Minibinder design against a YbhB/YbcL family protein

The target was the YbhB/YbcL family Raf kinase inhibitor-like protein from Echinicola.

Target sequence: MKRHALNISCSKILKDNRIPTIYTCDGNNVNPPFKTGNLPKNTKSIAVIMEDIEMSQGESVHWLAYNIPAVGIIKENEKNCICGLNDFNKKGYTGPCPDHGLHKYLFRIYALDDFLYFYHENVSRLDVEEGIRYHIIGYGELVGYYERSEQFNLVKIAG

Starting binder sequence: GESEEEEQEEEFKELLAEFVALLEDPPKYSPEKKAQMKKAIEEGRLEEAKEIIRRMQELGNPELVFELIKALQKFMVKIDRRLRRQ

Co-folded model of the target and the binder:
Amino acid sequence: MKRHALNISCSKILKDNRIPTIYTCDGNNVNPPFKTGNLPKNTKSIAVIMEDIEMSQGESVHWLAYNIPAVGIIKENEKNCICGLNDFNKKGYTGPCPDHGLHKYLFRIYALDDFLYFYHENVSRLDVEEGIRYHIIGYGELVGYYERSEQFNLVKIAG
Amino acid sequence: GESEEEEQEEEFKELLAEFVALLEDPPKYSPEKKAQMKKAIEEGRLEEAKEIIRRMQELGNPELVFELIKALQKFMVKIDRRLRRQ
Repeated sequence: MKRHALNISCSKILKDNRIPTIYTCDGNNVNPPFKTGNLPKNTKSIAVIMEDIEMSQGESVHWLAYNIPAVGIIKENEKNCICGLNDFNKKGYTGPCPDHGLHKYLFRIYALDDFLYFYHENVSRLDVEEGIRYHIIGYGELVGYYERSEQFNLVKIAG
Repeated sequence: GESEEEEQEEEFKELLAEFVALLEDPPKYSPEKKAQMKKAIEEGRLEEAKEIIRRMQELGNPELVFELIKALQKFMVKIDRRLRRQ
């Protein structure tokens, strides 16, 4: 079955695809805004899975958000979402905070034909992936990069 | 002006009242009807509430729709806990 491509962009992530510090552990640690273009008319909700794809094991999932309004945008610091438990034991957004080097972060954004409901709290990545499986009517991606500043590296060397 | 906004507001109020009634008035069960009857009735109420949310989303007002989703999610956790105690 053919999947409808969403047009995903973020006005704060520019040509170099660098995630601004405000959206990381070095700033306000809140999610950036997204434009969710080309939504199918029957879209009921949006889900987001954010992942650090430089991590092969553990601590890779930064954000599990679902039941986001299908209104063409996801707000900065979006409050109208339900969040699952990420790999940092937070029901919310945990921004980039790489130990060293440049890390690549993938925002997977799904348009769904229904809302998601779970009979339990602490919704996992697996729960979200299974919950969306038969409801996906559109999909889009956005890639961002982040590396912590040299200022933090110098402090570590001195210590 | 046009009364289209008044008709949508009235439909919205009716849907909201129906949603609240689904969550506030749980059925009373006799001891003999306890197990499968309770589960079937609660599942039916959940499906009706989900359909109301879908209808309200079509009317707009995504912030209120989100509040209703949160209310239903809490209700579902409560129902699951009650059914597990059977």

All structures and binding effects here were predicted by computation, and none was measured.

1. The mutant with Q57A, E63N, L72F and V77P scored below the starting design, which remained the baseline. Binder Gln57 had rested against target Lys44 and Phe115, and Leu72 against target Tyr117, while Glu63 and Val77 were peripheral. The mutant could not be placed reliably. Proline may have disrupted helix 4, but no replacement could be singled out.

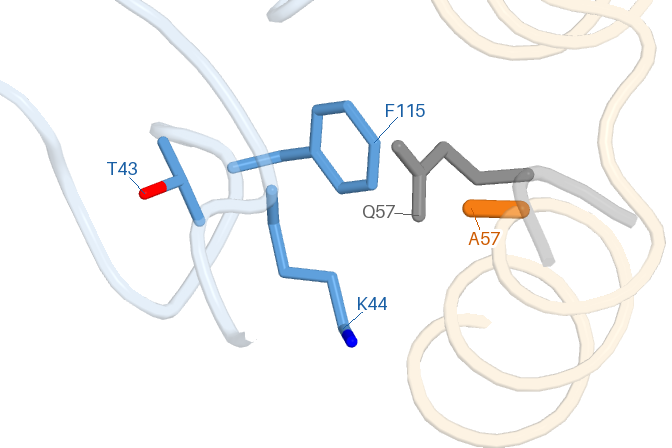
Q57A near target Thr43, Lys44 and Phe115, with the old side chain in gray, the new one in orange and target residues in blue. Throughout, dashed lines are the polar contacts of just the one model drawn; the description keeps to bonds found in a majority of the models.

2. G44K left predicted affinity essentially unchanged and was not kept. This binder loop position made no lasting target contact as glycine or lysine. Elsewhere, binder Gln73 gained packing on target Phe118, and Pro62 lost its contact with target Val71.

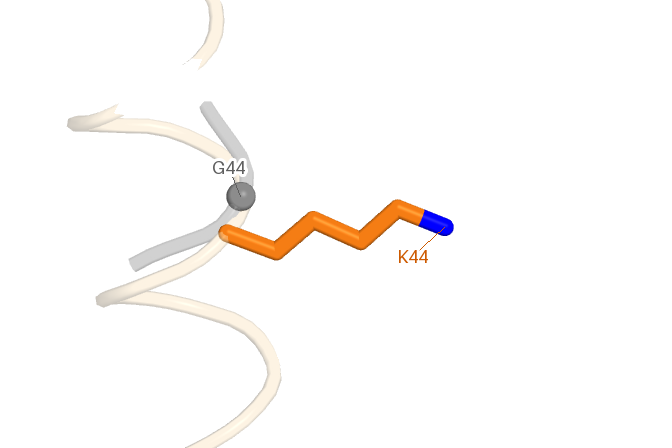
G44K, with no target residue close enough to draw.

3. With L72N, predicted affinity fell sharply. Leu72, in binder helix 4, had lain against target Tyr117, and the asparagine mutant had no dependable binding mode. A shorter, polar amide was probably a poor substitute for a hydrophobic surface against that ring.

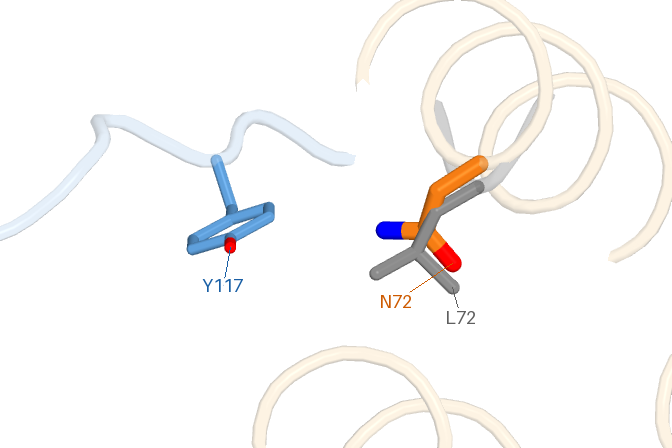
L72N beside target Tyr117.

4. I69L, L72A, M76Q and D80A together scored below the baseline. Along binder helix 4, Ile69 had contacted target Asn67 and Phe115, Leu72 and Met76 had met Tyr117, and Met76 and Asp80 had met Tyr119. The mutant's placement was uncertain. Less hydrophobic cover for the tyrosines was a plausible cause.

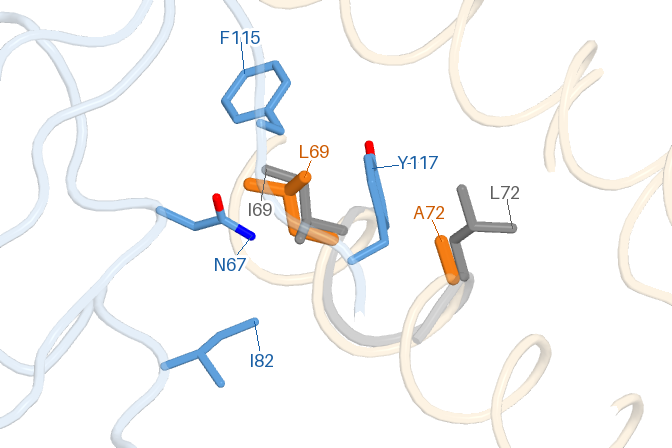
I69L and L72A among target Asn67, Ile82, Phe115 and Tyr117.

5. K50F scored far below the baseline. Lys50, in binder helix 3, had packed against target Tyr117, and phenylalanine gave no well-defined complex. Lysine can lay its flexible chain along an aromatic ring and offer it a positive charge, a combination that phenylalanine presumably could not replace.

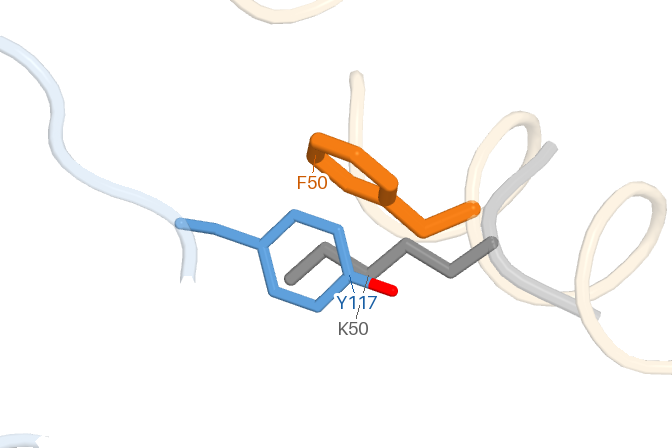
K50F beside target Tyr117.

6. Predicted affinity fell with V65W, L72V and D80Y. The original helix 4 residues had contacted target Phe115, Tyr117 and Tyr119, respectively, and the mutant's orientation was unresolved. Tryptophan may have crowded Phe115, or valine may have fallen short of Tyr117.

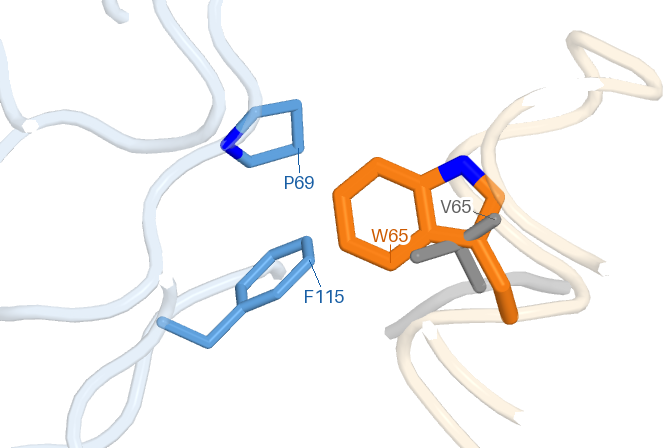
V65W near target Pro69 and Phe115.

7. Q57A alone raised predicted affinity and became the baseline. In binder helix 3, glutamine had touched target Lys44 and Phe115, whereas alanine touched only Phe115. Binder Gln73 also gained packing on target Phe118. A small, helix-favoring methyl group apparently suited the site, suggesting that the loss in mutant 1 came from its other replacements.

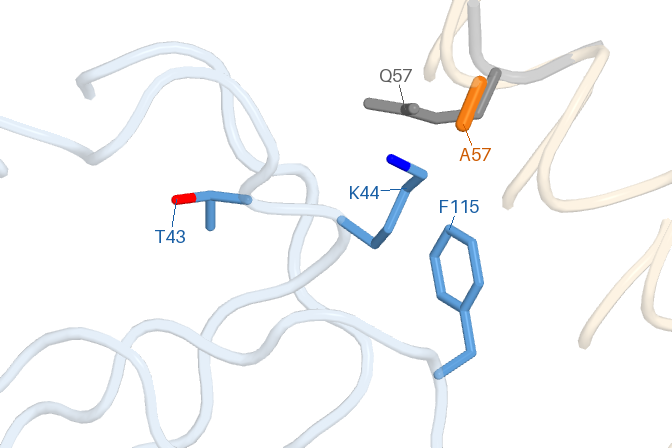
Q57A near target Thr43, Lys44 and Phe115.

8. The mutant with P26M, E58D and I69A scored above the baseline and replaced it. Binder Ala69 reached target Phe115 and Tyr117, where isoleucine had met only Phe115. Asp58 preserved the salt bridge to target Lys44, and loop position 26 stayed off the interface. Binder Arg54 gained packing on target Lys44 and Phe66 on Asn67, and Glu63 formed a salt bridge with Lys75, while Pro62 lost target Pro69. Smaller side chains may have let the helices settle closer, although their effects were not separated.

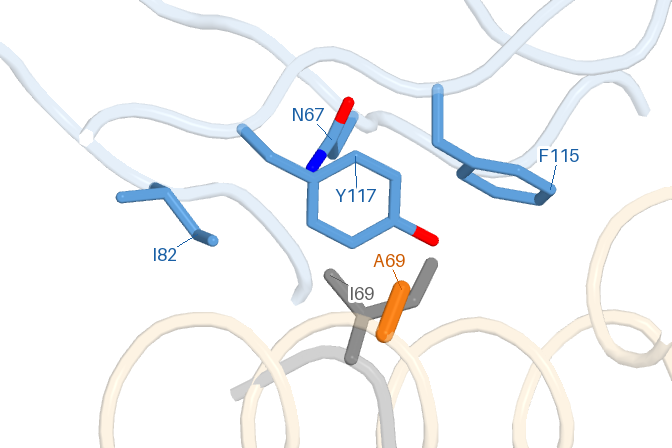
I69A among target Asn67, Ile82, Phe115 and Tyr117.

9. I53N, A57G and K70R brought a large fall in predicted affinity. Binder position 53 traded packing on target Phe115 for a hydrogen bond to Tyr117. Ala57 had by now contacted target Lys44 and Phe115, but glycine only grazed Lys44. Arg70 met target Ile82 as lysine had. The salt bridge from binder Arg54 to target Asp114 disappeared, as did the contact from Ala69 to Tyr117. The new hydrogen bond probably could not compensate for uncovering Phe115.

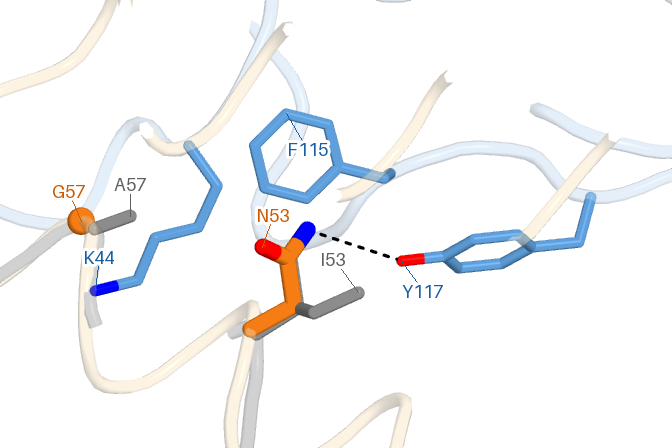
I53N and A57G near target Lys44, Phe115 and Tyr117.

10. Predicted affinity rose with D25K, L46I and D80Q, and all were carried forward. Binder Gln80 packed on target Tyr119 as aspartate had, Ile46 touched that ring more lightly than leucine, and position 25 in helix 1 stayed clear of the target. The contacts did not explain the gain, though a neutral amide might suit the ring better than a charge.

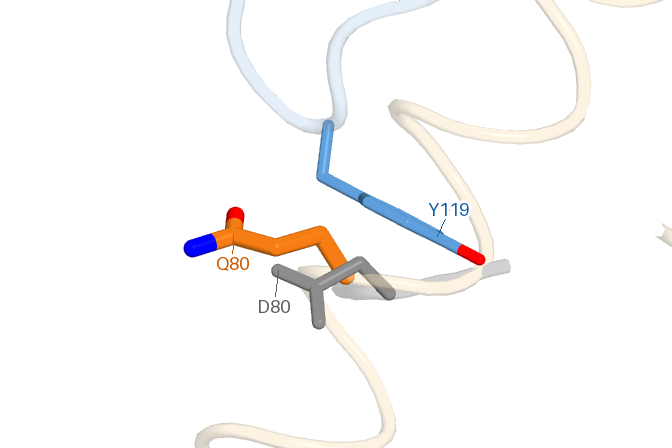
D80Q beside target Tyr119.

11. The mutant carrying I46K, E67L, L72M and M76E scored far below the baseline. Binder Ile46 and Glu67 had only brushed target Tyr119 and Asn80, but Leu72 had packed on Tyr117 and Met76 on both tyrosines. No reliable complex emerged. Putting charged glutamate into this aromatic patch was one likely cost.

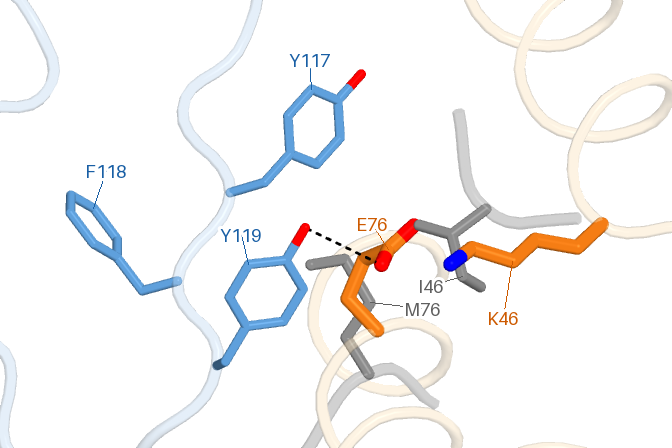
M76E and I46K near target Tyr117, Phe118 and Tyr119.

12. Predicted affinity dropped steeply with K50E, F66K, L72A and M76G, and the binder's position became uncertain. Binder Phe66 had nestled among target Asn67, Pro69, Asn80, Cys81 and Ile82, and the other residues had all contacted Tyr117. The replacements put a charge in place of that ring and stripped cover from the tyrosine, so either site could have contributed.

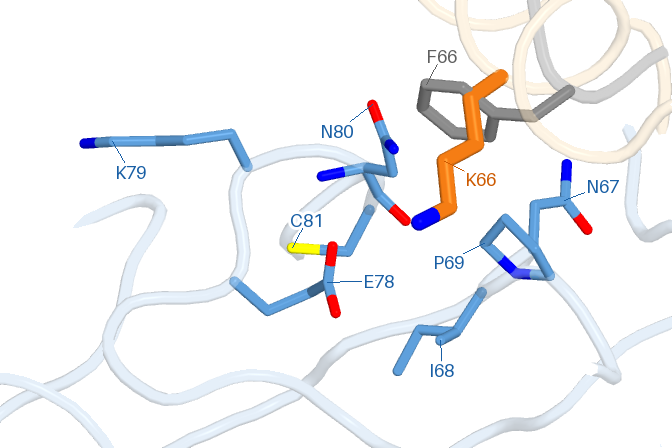
F66K, laid onto the earlier design's pose, near target Asn67, Ile68, Pro69, Glu78, Lys79, Asn80 and Cys81.

13. E5R scored about level with the baseline and was not retained. Neither side chain at this helix 1 position engaged the target steadily, which probably explained why reversing the charge mattered little.

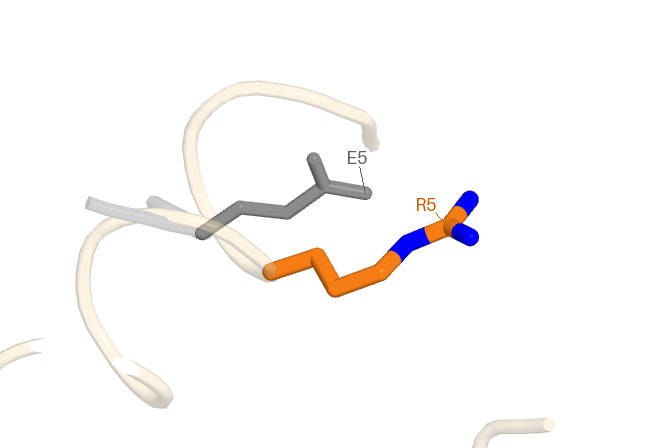
E5R, with no target residue within drawing range.

14. K50M, E63D, F66L and Q73N together scored far below the baseline, with no trustworthy placement. Binder Lys50 had packed on target Tyr117, Glu63 had paired with Lys75, and Phe66 had occupied the site around Cys81. Gln73 had contacted target Ile82 and Phe118, hydrogen bonding to the latter's backbone. Even these fairly conservative replacements removed a charge and an aromatic ring, either of which could have mattered.

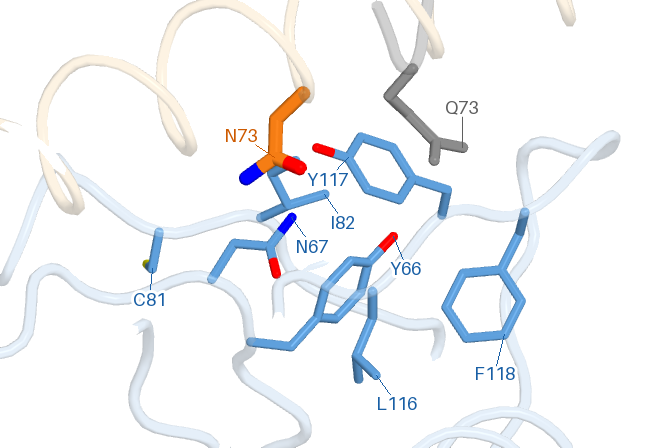
Q73N, laid onto the earlier design's pose, near target Tyr66, Asn67, Cys81, Ile82, Leu116, Tyr117 and Phe118.

15. With I46D, I53K and F66L, predicted affinity fell heavily. Binder Ile46 had been marginal at target Tyr119, whereas Ile53 had covered Phe115 and Phe66 had sat against the loops around Asn67 and Cys81. The mutant adopted no clear binding mode. Lysine may have suited Phe115 poorly, and leucine may have underfilled the loop site.

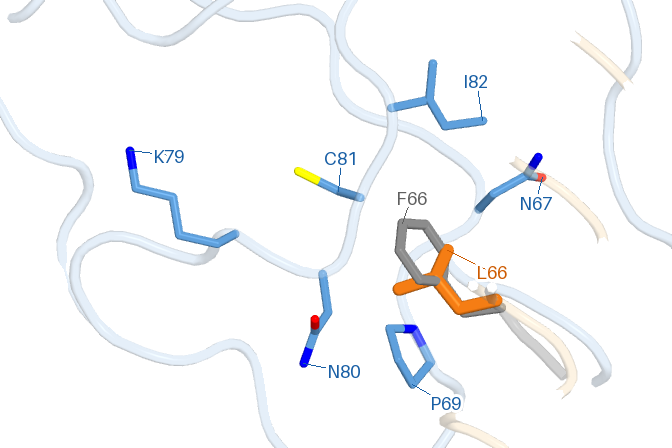
F66L among target Asn67, Pro69, Lys79, Asn80, Cys81 and Ile82.

16. The mutant with M56A, Q73N, F75I and R81K scored above the baseline and took its place. Only binder position 73 contacted the target steadily. Asparagine kept the packing on target Ile82 and the hydrogen bond to the Phe118 backbone, added a bond to the Leu116 backbone, and packed on Tyr117 instead of Phe118. Binder Met76 gained target Phe118, while Ala57 lost Lys44 and Ala69 lost Tyr117. The shorter amide plausibly fitted the loop backbone better, but Q73N had also appeared in mutant 14 and was never tested alone.

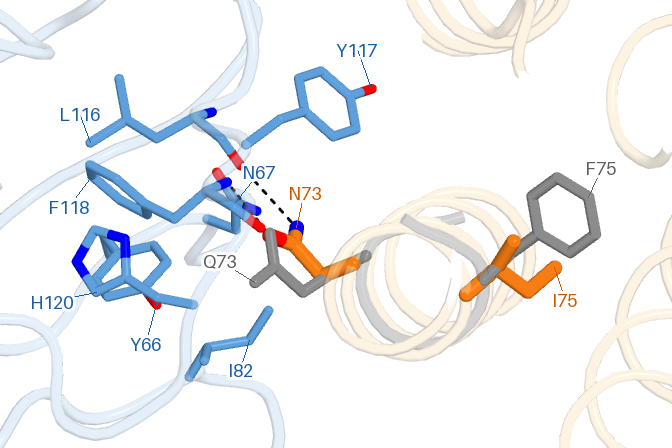
Q73N and F75I near target Tyr66, Asn67, Ile82, Leu116, Tyr117, Phe118 and His120.

17. K50F, E63S and M76W lowered predicted affinity greatly and left the complex ill-defined. Binder Lys50 had contacted target Tyr117, Met76 had spanned Tyr117, Phe118 and Tyr119, and Glu63 had only skimmed Lys75 and Asn80. K50F had already been costly alone, so the effect of the bulky tryptophan remained unknown.

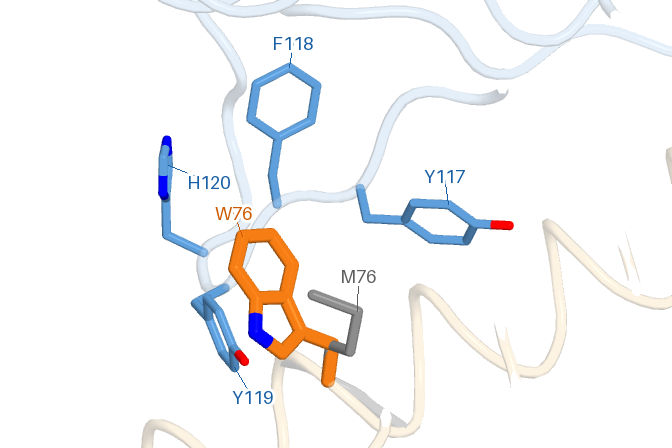
M76W, laid onto the earlier design's pose, near target Tyr117, Phe118, Tyr119 and His120.

The best design was mutant 16, which scored far above the start and had a confidently predicted interface. It carried D25K, P26M, L46I, M56A, Q57A, E58D, I69A, Q73N, F75I, D80Q and R81K.

Final binder sequence: GESEEEEQEEEFKELLAEFVALLEKMPKYSPEKKAQMKKAIEEGRIEEAKEIIRRAADLGNPELVFELAKALNKIMVKIQKRLRRQ

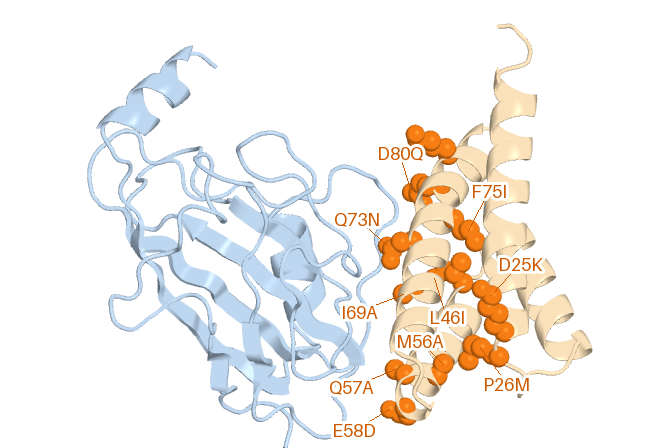
The final complex, with the target in pale blue, the binder in pale orange and side chains that differ from the start as orange spheres.

The predictions favored close packing by binder helices 3 and 4 on the target's aromatic loop from Phe115 to Tyr119. Target Phe115 took compact hydrophobic side chains from binder Ile53, Ala57, Val65 and Ala69. Target Tyr117 favored binder Lys50 and Leu72, the clearest preferences, since a single replacement at either was very costly. Flexible Met76 extended the cover to target Phe118 and Tyr119, with neutral Gln80 alongside, and the ring of Phe66 filled the site by target Asn67, Cys81 and Ile82.

The favored polar contacts were a short amide at binder position 73, bonding to the backbone of target Leu116 and Phe118, and salt bridges from binder Arg54 to target Asp114 and from Asp58 to Lys44. The predictions argued against phenylalanine at binder position 50 and asparagine at 72. On the less certain evidence of combined replacements, they also disfavored polar or charged residues at 53, loss of the ring at 66, and changes to Met76.